# Designing a nanobody against the toxin RelE

Our target is the addiction module toxin RelE, from Hyphomicrobiales.

Target sequence: MPRLVLSRQAARFLEALPTKQARQIAEKIAALAENPDAPASEPLRGYAPMRRLKAGEFRIVFVVEQDVLEIRLIGKRNDDEIYKALARALRK

Starting nanobody, numbered sequentially like the target: EVQLVESGGGVVQPGGSLRLSCVASRIITDGSVSAWYRQTPGNQRDWLATIVGEILMNYADSVKGRFTVSRDNAKNTVYLQMNSLRPEDTALYYCRDEINGYWGQGTLVTVSS

The predicted pose of the binder on its target:
């Protein structure tokens, strides 16, 4: 079982959601932690090794390395908003 | 800044139980991420459990089914309930604020016959 790590953005996103929606996302994260390689996810184009997973109307951007599952971003299904959020998070 | 203070450690026989507490100086919210680690002499700290808000708990395989992480946001406290303790669980136990990277001072757990 990999160690679960959330970015500040991911943690704050979950905090802001109604409990039911937050639990929907939490269930997807739990399943991902049980089987990081098994869930239907896809590479996040231009941001390897990051991957993207669907959770209803939400998208989860994550990385799995050496027994760590890092949830990098959580956002709504609009791909442009996810990429904009990722660019802001990576800007130095 | 967050100060974390662990408590509840002590000496217990194999098969026994202990509950550790981690009190934070800052209000813990549903979005907060806390974790428990332990360390034996000469080794790195080993991750044990993570809790995200009150909705998501994740455990290392070595403690899954025996340890339970929980939190009480009203008390700014994260708990680690340890059951079916074994001599190999003897260690210094730390809580950590995973978002901000702060560690507590640790609380010692000794499991011996």
């Amino acid at each position: 079982m990999p160690r679960l790590v959330l970015s500040r953005q991911a943690a704050r996103f979950l905090e802001a959601l109604p409990t039911k929606q937050a639990r929907q996302i939490a269930e997807k994260i739990a399943a991902l932690a049980e089987n990081p390689d098994a869930p239907a996810s896809e590479p996040l184009r231009g941001y390897a090794p990051m991957r993207r997973l669907k959770a209803g109307e939400f998208r989860i951007v994550f990385v799995v390395e050496q027994d760590v599952l890092e949830i990098r971003l959580i956002g709504k299904r609009n791909d442009d908003e996810i990429y904009k959020a990722l660019a802001r998070a990576l800007r130095k | 800044e967050v100060q974390l203070v662990e408590s509840g450690g002590g000496v217990v026989q194999p098969g026994g139980s202990l509950r550790l507490s981690c009190v934070a100086s800052r209000i813990i919210t549903d979005g907060s991420v806390s974790a428990w680690y332990r360390q034996t002499p000469g080794n790195q700290r080993d991750w044990l459990a993570t809790i995200v808000g009150e909705i998501l708990m994740n455990y290392a395989d070595s403690v899954k089914g025996r340890f339970t992480v929980s939190r009480d946001n009203a008390k700014n406290t994260v708990y680690l309930q340890m059951n079916s303790l074994r001599p190999e669980d003897t260690a210094l136990y730390y809580c950590r604020d995973e978002i901000n990277g702060y560690w507590g001072q640790g609380t010692l757990v000794t499991v011996s016959s």

Every structure and every change in binding here comes from a prediction model, and nothing is measured.

## Round 1

We begin with G31W/L56F/I99N, which scores far below the starting design, our reference for now. In that design, the binder's CDR1 Gly31 grazes target Ala11 and Glu15, CDR2 Leu56 rests against target Leu4 and Ile29, and CDR3 Ile99 lies against target Arg8. The variant has no reliable pose, so we cannot separate the added bulk from the loss of a hydrophobic side chain.

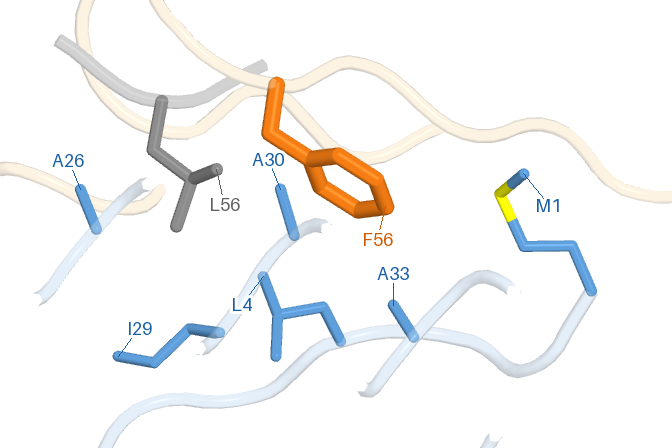
L56F near target Leu4, Ala26, Ile29 and Ala30, with the old side chain gray, the new one orange and target residues blue. In every panel, a dashed line is a polar contact in that particular model; some don't hold up in repeat predictions, and the text doesn't count them.

## Round 2

With N58I/E98W, computed binding goes down sharply. The reference's Asn58, in CDR2, hydrogen-bonds to the backbone of target Pro2, which an isoleucine side chain cannot do. Its Glu98, in CDR3, has no consistent partner. The model cannot place the variant confidently, and either mutation could be responsible.

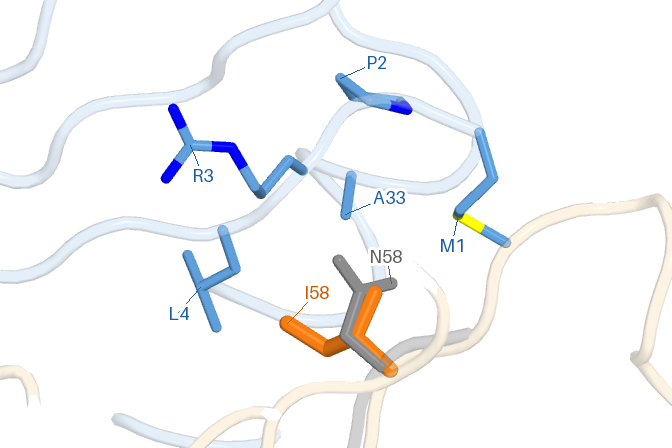
N58I beside target Pro2, Arg3 and Leu4.

## Round 3

N58D/R96K scores about level with the reference, which we keep. The binder's Asp58 still lies against target Leu4 and hydrogen-bonds to that residue's backbone instead of Pro2's, so a small polar substitute seems acceptable here. Neither arginine nor lysine at binder position 96 engages the target steadily.

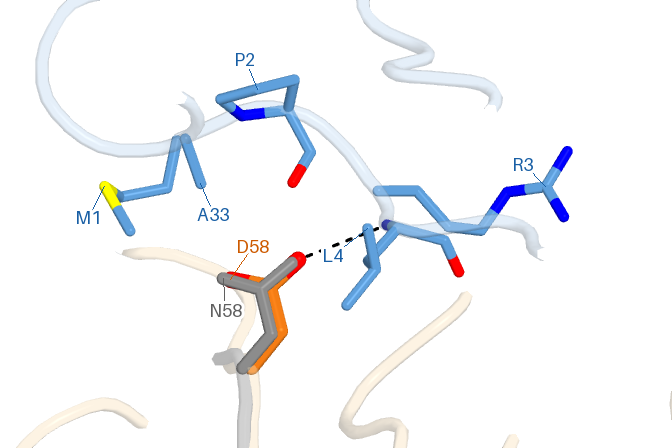
N58D with target Pro2, Arg3 and Leu4.

## Round 4

D30N/I55F is expected to be a stronger binder and becomes the reference. In CDR2, Ile55 touched target Ala22 and Ala26, whereas Phe55 lays its ring against Thr19 and Arg23. In CDR1, Asp30 had no steady partner, whereas Asn30 brushes the target around Glu15. A broader packing surface could help, as could removing a negative charge near a glutamate, but we cannot divide the credit.

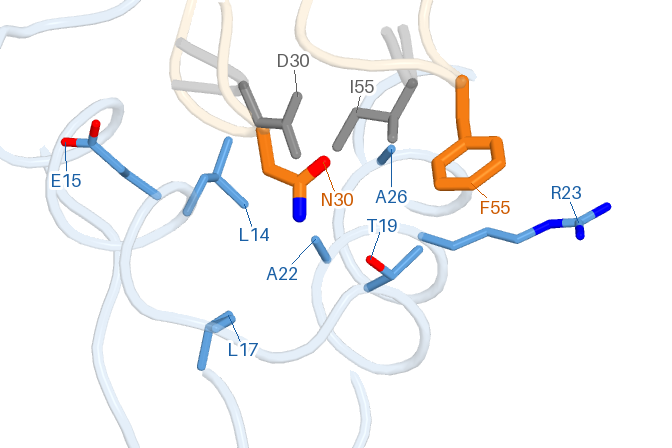
I55F and D30N near target Glu15, Thr19, Ala22, Arg23 and Ala26.

## Round 5

Y59F/I99F leaves computed binding essentially unchanged, and we drop it. Binder residue 59, in CDR2, only skims target Met1 either way. Phe99 keeps isoleucine's contacts with target Leu6, Arg8 and Ala11 and adds Ser7. Its hydrogen bond to Arg8 comes from its backbone, which may explain why the side chain can vary.

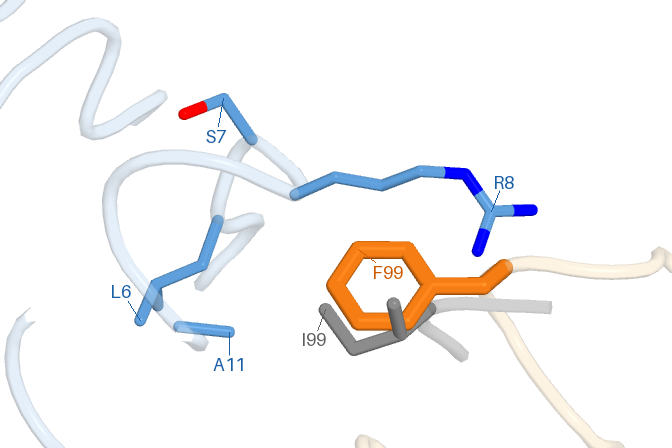
I99F against target Leu6, Ser7, Arg8 and Ala11.

## Round 6

N30K/F55Y/Y59F is inferior to the reference by the score. Yet the binder's Lys30 gains hydrogen bonds to target Glu15 and Leu17, Tyr55 adds target Ala22 to its neighbours, and position 59 behaves as before. Binder Arg96 does approach target Arg3, a possible repulsion, but the contacts offer no clear explanation.

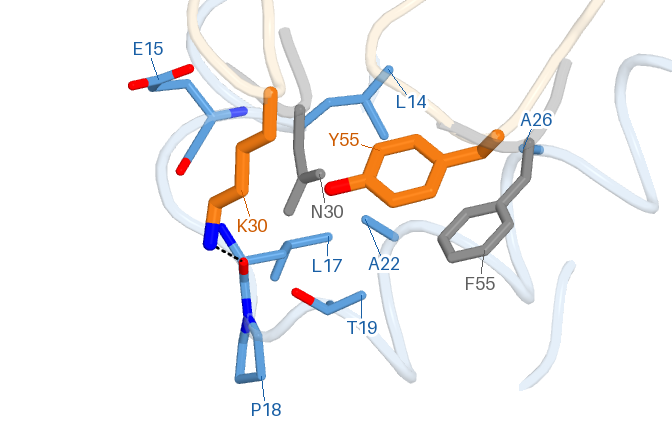
N30K and F55Y near target Glu15, Leu17, Thr19 and Ala22.

## Round 7

F55Q/E98W is expected to be a much weaker binder. It removes the ring that lay against target Thr19 and Arg23, and puts a bulky one where binder Glu98 just reached target Arg3. No dependable pose emerges. Trp98 has now appeared in two such variants, making it a suspect, though never on its own.

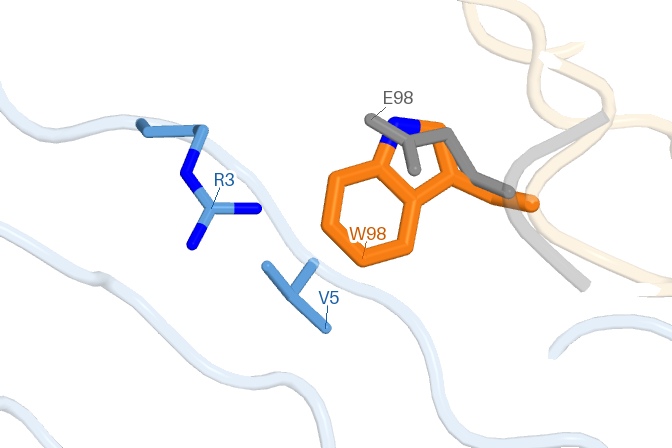
E98W beside target Arg3 and Val5.

## Round 8

For G31D/L56F, computed binding goes down steeply, again without a trustworthy pose. The reference's Leu56 nestles among target Leu4, Ala26, Ile29 and Ala30, where phenylalanine may not fit. Replacing binder Gly31 with aspartate could also be costly, since it brings a negative charge toward target Glu15.

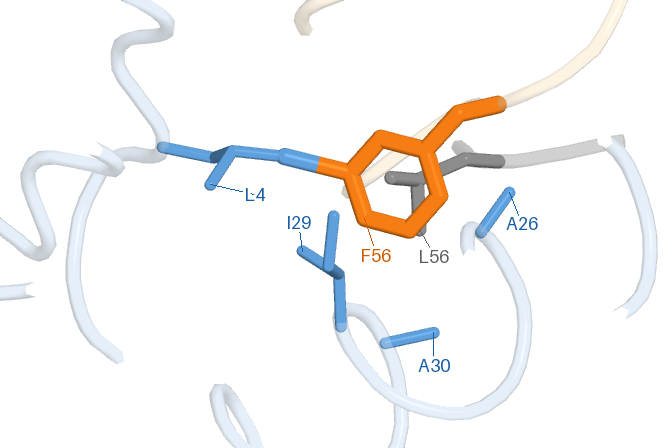
L56F among target Leu4, Ala26, Ile29 and Ala30.

## Round 9

N30G, a lone mutation, scores below the reference. The binder's Asn30 lightly touched target Leu14, Glu15, Leu17, Thr19 and Ala22, while glycine keeps only a glancing contact with Glu15. Binder Phe55 also shifts from target Thr19 toward Ala22 and Ala26. Those light contacts may matter, or glycine may leave CDR1 too flexible.

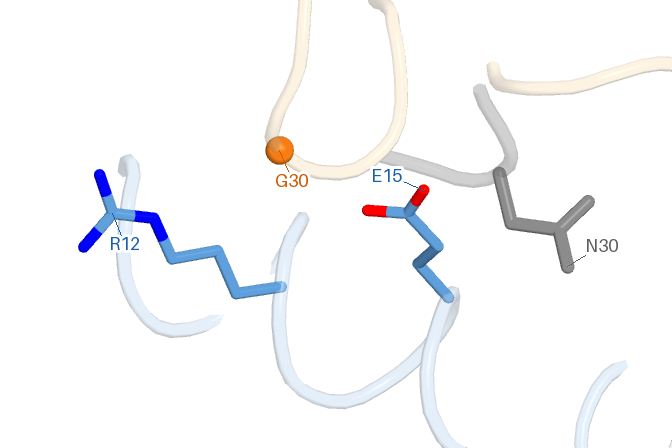
N30G near target Arg12 and Glu15.

## Round 10

N30G/L56Y is far inferior by the score. The model finds no convincing pose, although it did with Gly30 alone. That points to the binder's Tyr56, at least in this combination. A large ring with a hydroxyl probably suits the hydrophobic patch around target Leu4 and Ile29 poorly.

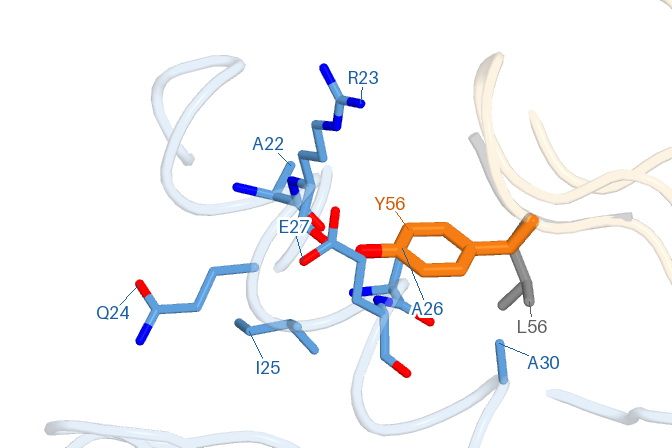
L56Y near target Ala22, Arg23, Ala26 and Ala30.

## Round 11

Y59M makes no real difference to computed binding, so the reference stands. Methionine, like tyrosine, hardly reaches target Met1. The binder's framework residues Trp47 and Asp61 pick up contacts with target Pro2 and Met1, respectively, without evident benefit.

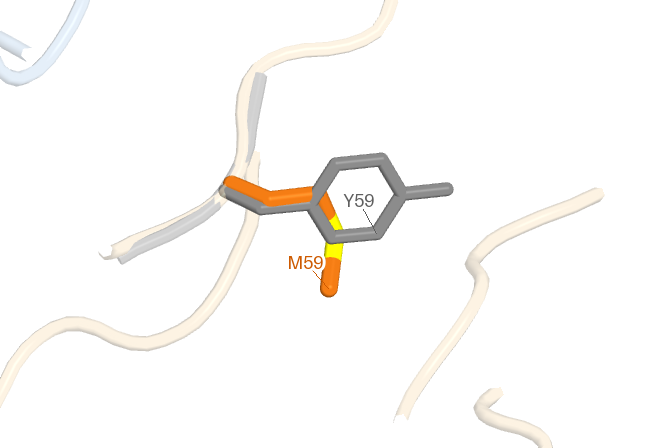
Y59M, with no target residue close enough to be drawn.

## Round 12

T29S/Y59M/E98Q is superior by the score, and we carry all three mutations forward. The binder's Ser29 preserves threonine's hydrogen bond to target Glu15, and Met59 remains peripheral. The conspicuous change is at position 98: glutamate only grazed target Arg3, but glutamine lies against Val5 and hydrogen-bonds to the backbone of Leu6. An amide can donate a hydrogen bond where a carboxylate cannot, so Gln98 is a plausible contributor, though it is not isolated.

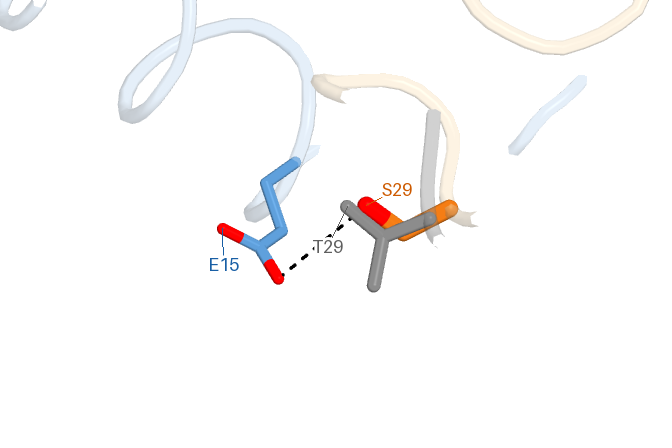
T29S beside target Glu15.

## Round 13

N30G/Q98I scores far below the new reference and cannot be placed with confidence. It removes the side chains of binder Asn30, now hydrogen-bonded to the backbone of target Leu17, and Gln98, bonded to that of Leu6. Gly30 alone cost less in an earlier design, suggesting that Ile98 adds to the penalty.

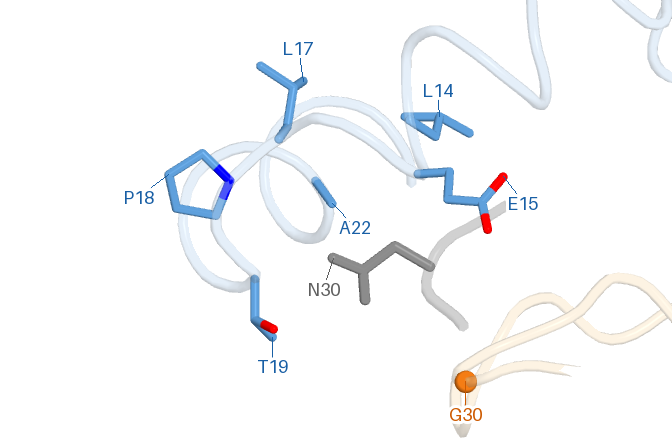
N30G near target Glu15, Leu17 and Ala22.

## Round 14

With G53L, computed binding goes up, giving us a new reference. Gly53, in CDR2, had no lasting contact, whereas leucine rests against target Glu15. CDR1 adjusts too: Asn30 leaves target Leu17 and Ala22 to hydrogen-bond with Arg12, and the backbone of binder Ser32 bonds to Glu15. This mutation earns the credit alone, perhaps through both direct packing and repositioning the neighbouring loop.

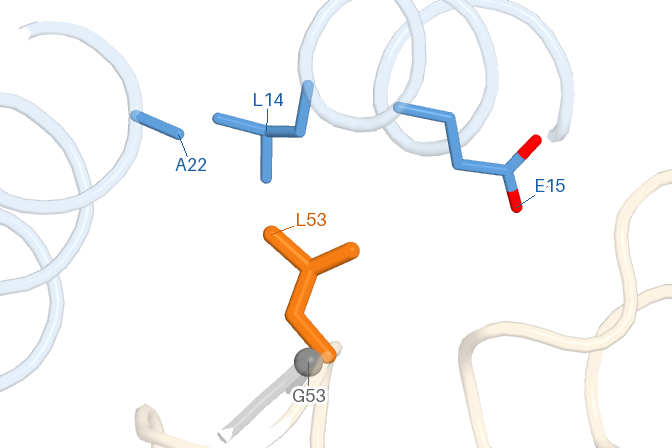
G53L near target Leu14, Glu15 and Ala22.

## Round 15

V33I/N58D is expected to be a far weaker binder, and has no credible pose. In the reference, CDR1 Val33 sits against target Leu6, while binder Asn58 bonds to the backbones of target Pro2 and Leu4. Asp58 was tolerated in round 3, so crowding by Ile33 is a reasonable guess, although the surrounding design has changed since then.

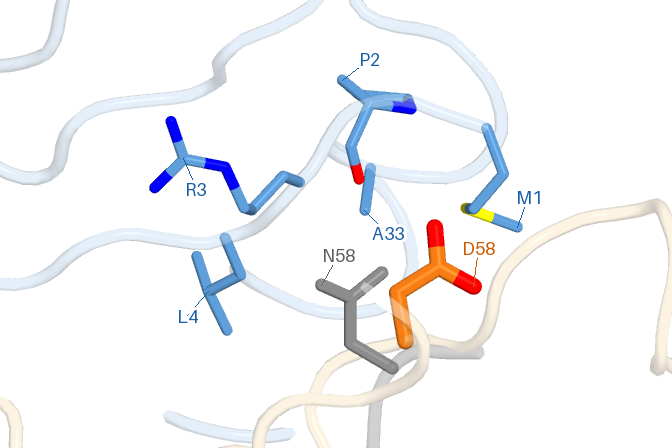
N58D alongside target Pro2, Arg3 and Leu4.

## Round 16

V33P/L56N scores below the reference. The binder's Pro33 keeps target Leu6 and adds Ala11, but Asn56 loses all of leucine's packing with target Leu4, Ala26, Ile29 and Ala30. Vacating that hydrophobic patch is a likely cost. Proline may also disturb CDR1, where Asn30 lets go of target Arg12.

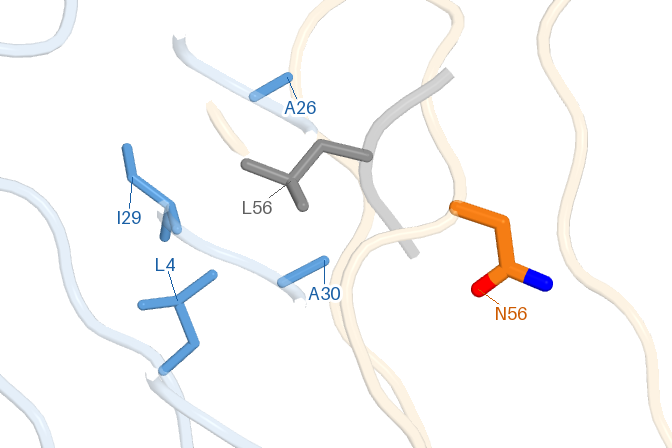
L56N with target Leu4, Ala26, Ile29 and Ala30.

## Round 17

Computed binding goes down with S32L/L53I/N58L. The binder's Leu32 touches target Ala11 and Glu15 but loses serine's hydrogen bonds to Glu15. Ile53 only brushes that glutamate, where leucine packed against it. Leu58 contacts target Met1, Leu4 and Ala33 but gives up asparagine's bonds to the target backbone. Together, the new hydrophobic contacts apparently fail to repay what is lost.

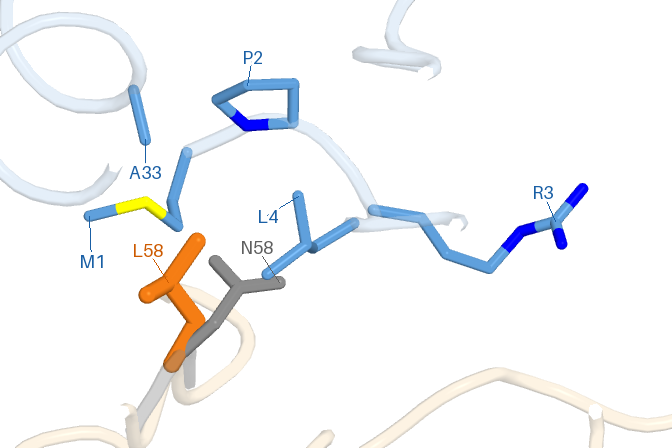
N58L among target Met1, Pro2, Leu4 and Ala33.

## Round 18

S32A/N100K is inferior by the score, so the reference holds. The binder's Ala32 still touches target Glu15 but no longer hydrogen-bonds to it. In CDR3, Asn100 bonded to target Arg8, whereas Lys100 puts a positive charge near Arg8 and Arg12. Lost hydrogen bonds and repulsion could both contribute.

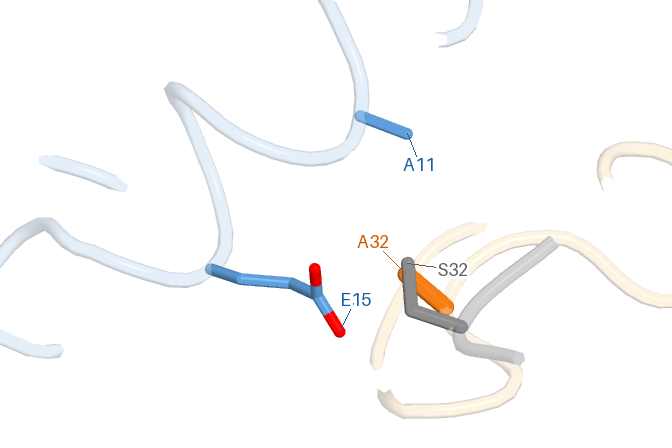
S32A beside target Ala11 and Glu15.

## What this target wants

The best design is the one from round 14, carrying T29S/D30N/G53L/I55F/Y59M/E98Q. It has a confidently modelled interface and is expected to be a much stronger binder than the start.

Its sequence: EVQLVESGGGVVQPGGSLRLSCVASRIISNGSVSAWYRQTPGNQRDWLATIVLEFLMNMADSVKGRFTVSRDNAKNTVYLQMNSLRPEDTALYYCRDQINGYWGQGTLVTVSS

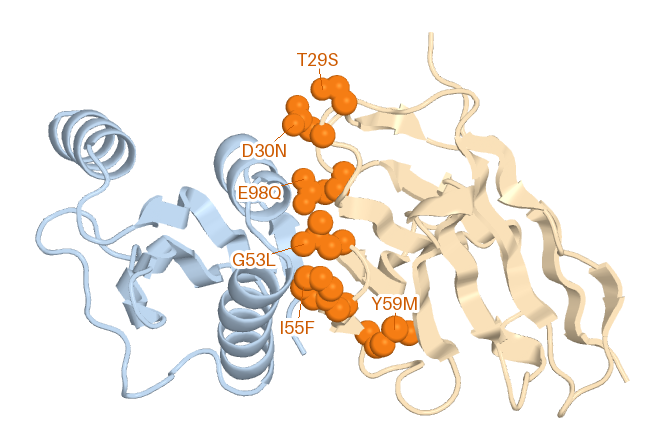
The final complex, with the target pale blue, the binder pale orange and side chains that differ from the start as orange spheres.

The predictions favor well-fitted hydrophobic side chains on the binder: Leu56 between target Leu4 and the helix bearing Ile29, Phe55 along that helix, Leu53 against Glu15, and Val33, Val52 and Ile99 around Leu6.

They also favor neutral hydrogen-bonding side chains. The binder's Thr50, Asn58 and Gln98 engage the target backbone from Pro2 to Leu6, while Asn30, Ser32 and Asn100 meet target Arg12, Glu15 and Arg8, respectively. The framework contributes Trp47 against target Pro2 and Arg3, Asp61 at Met1, and a salt bridge from Lys64 to target Glu34, though these three were never varied.

Binder position 59 appears permissive, and position 99 accepts phenylalanine. The predictions argue against glycine at 30 and, less firmly because the mutations came in groups, against aromatic or polar replacements for Leu56, large hydrophobic residues at 98, nonpolar residues at 32 or 58, and positive charge facing target Arg8 and Arg12.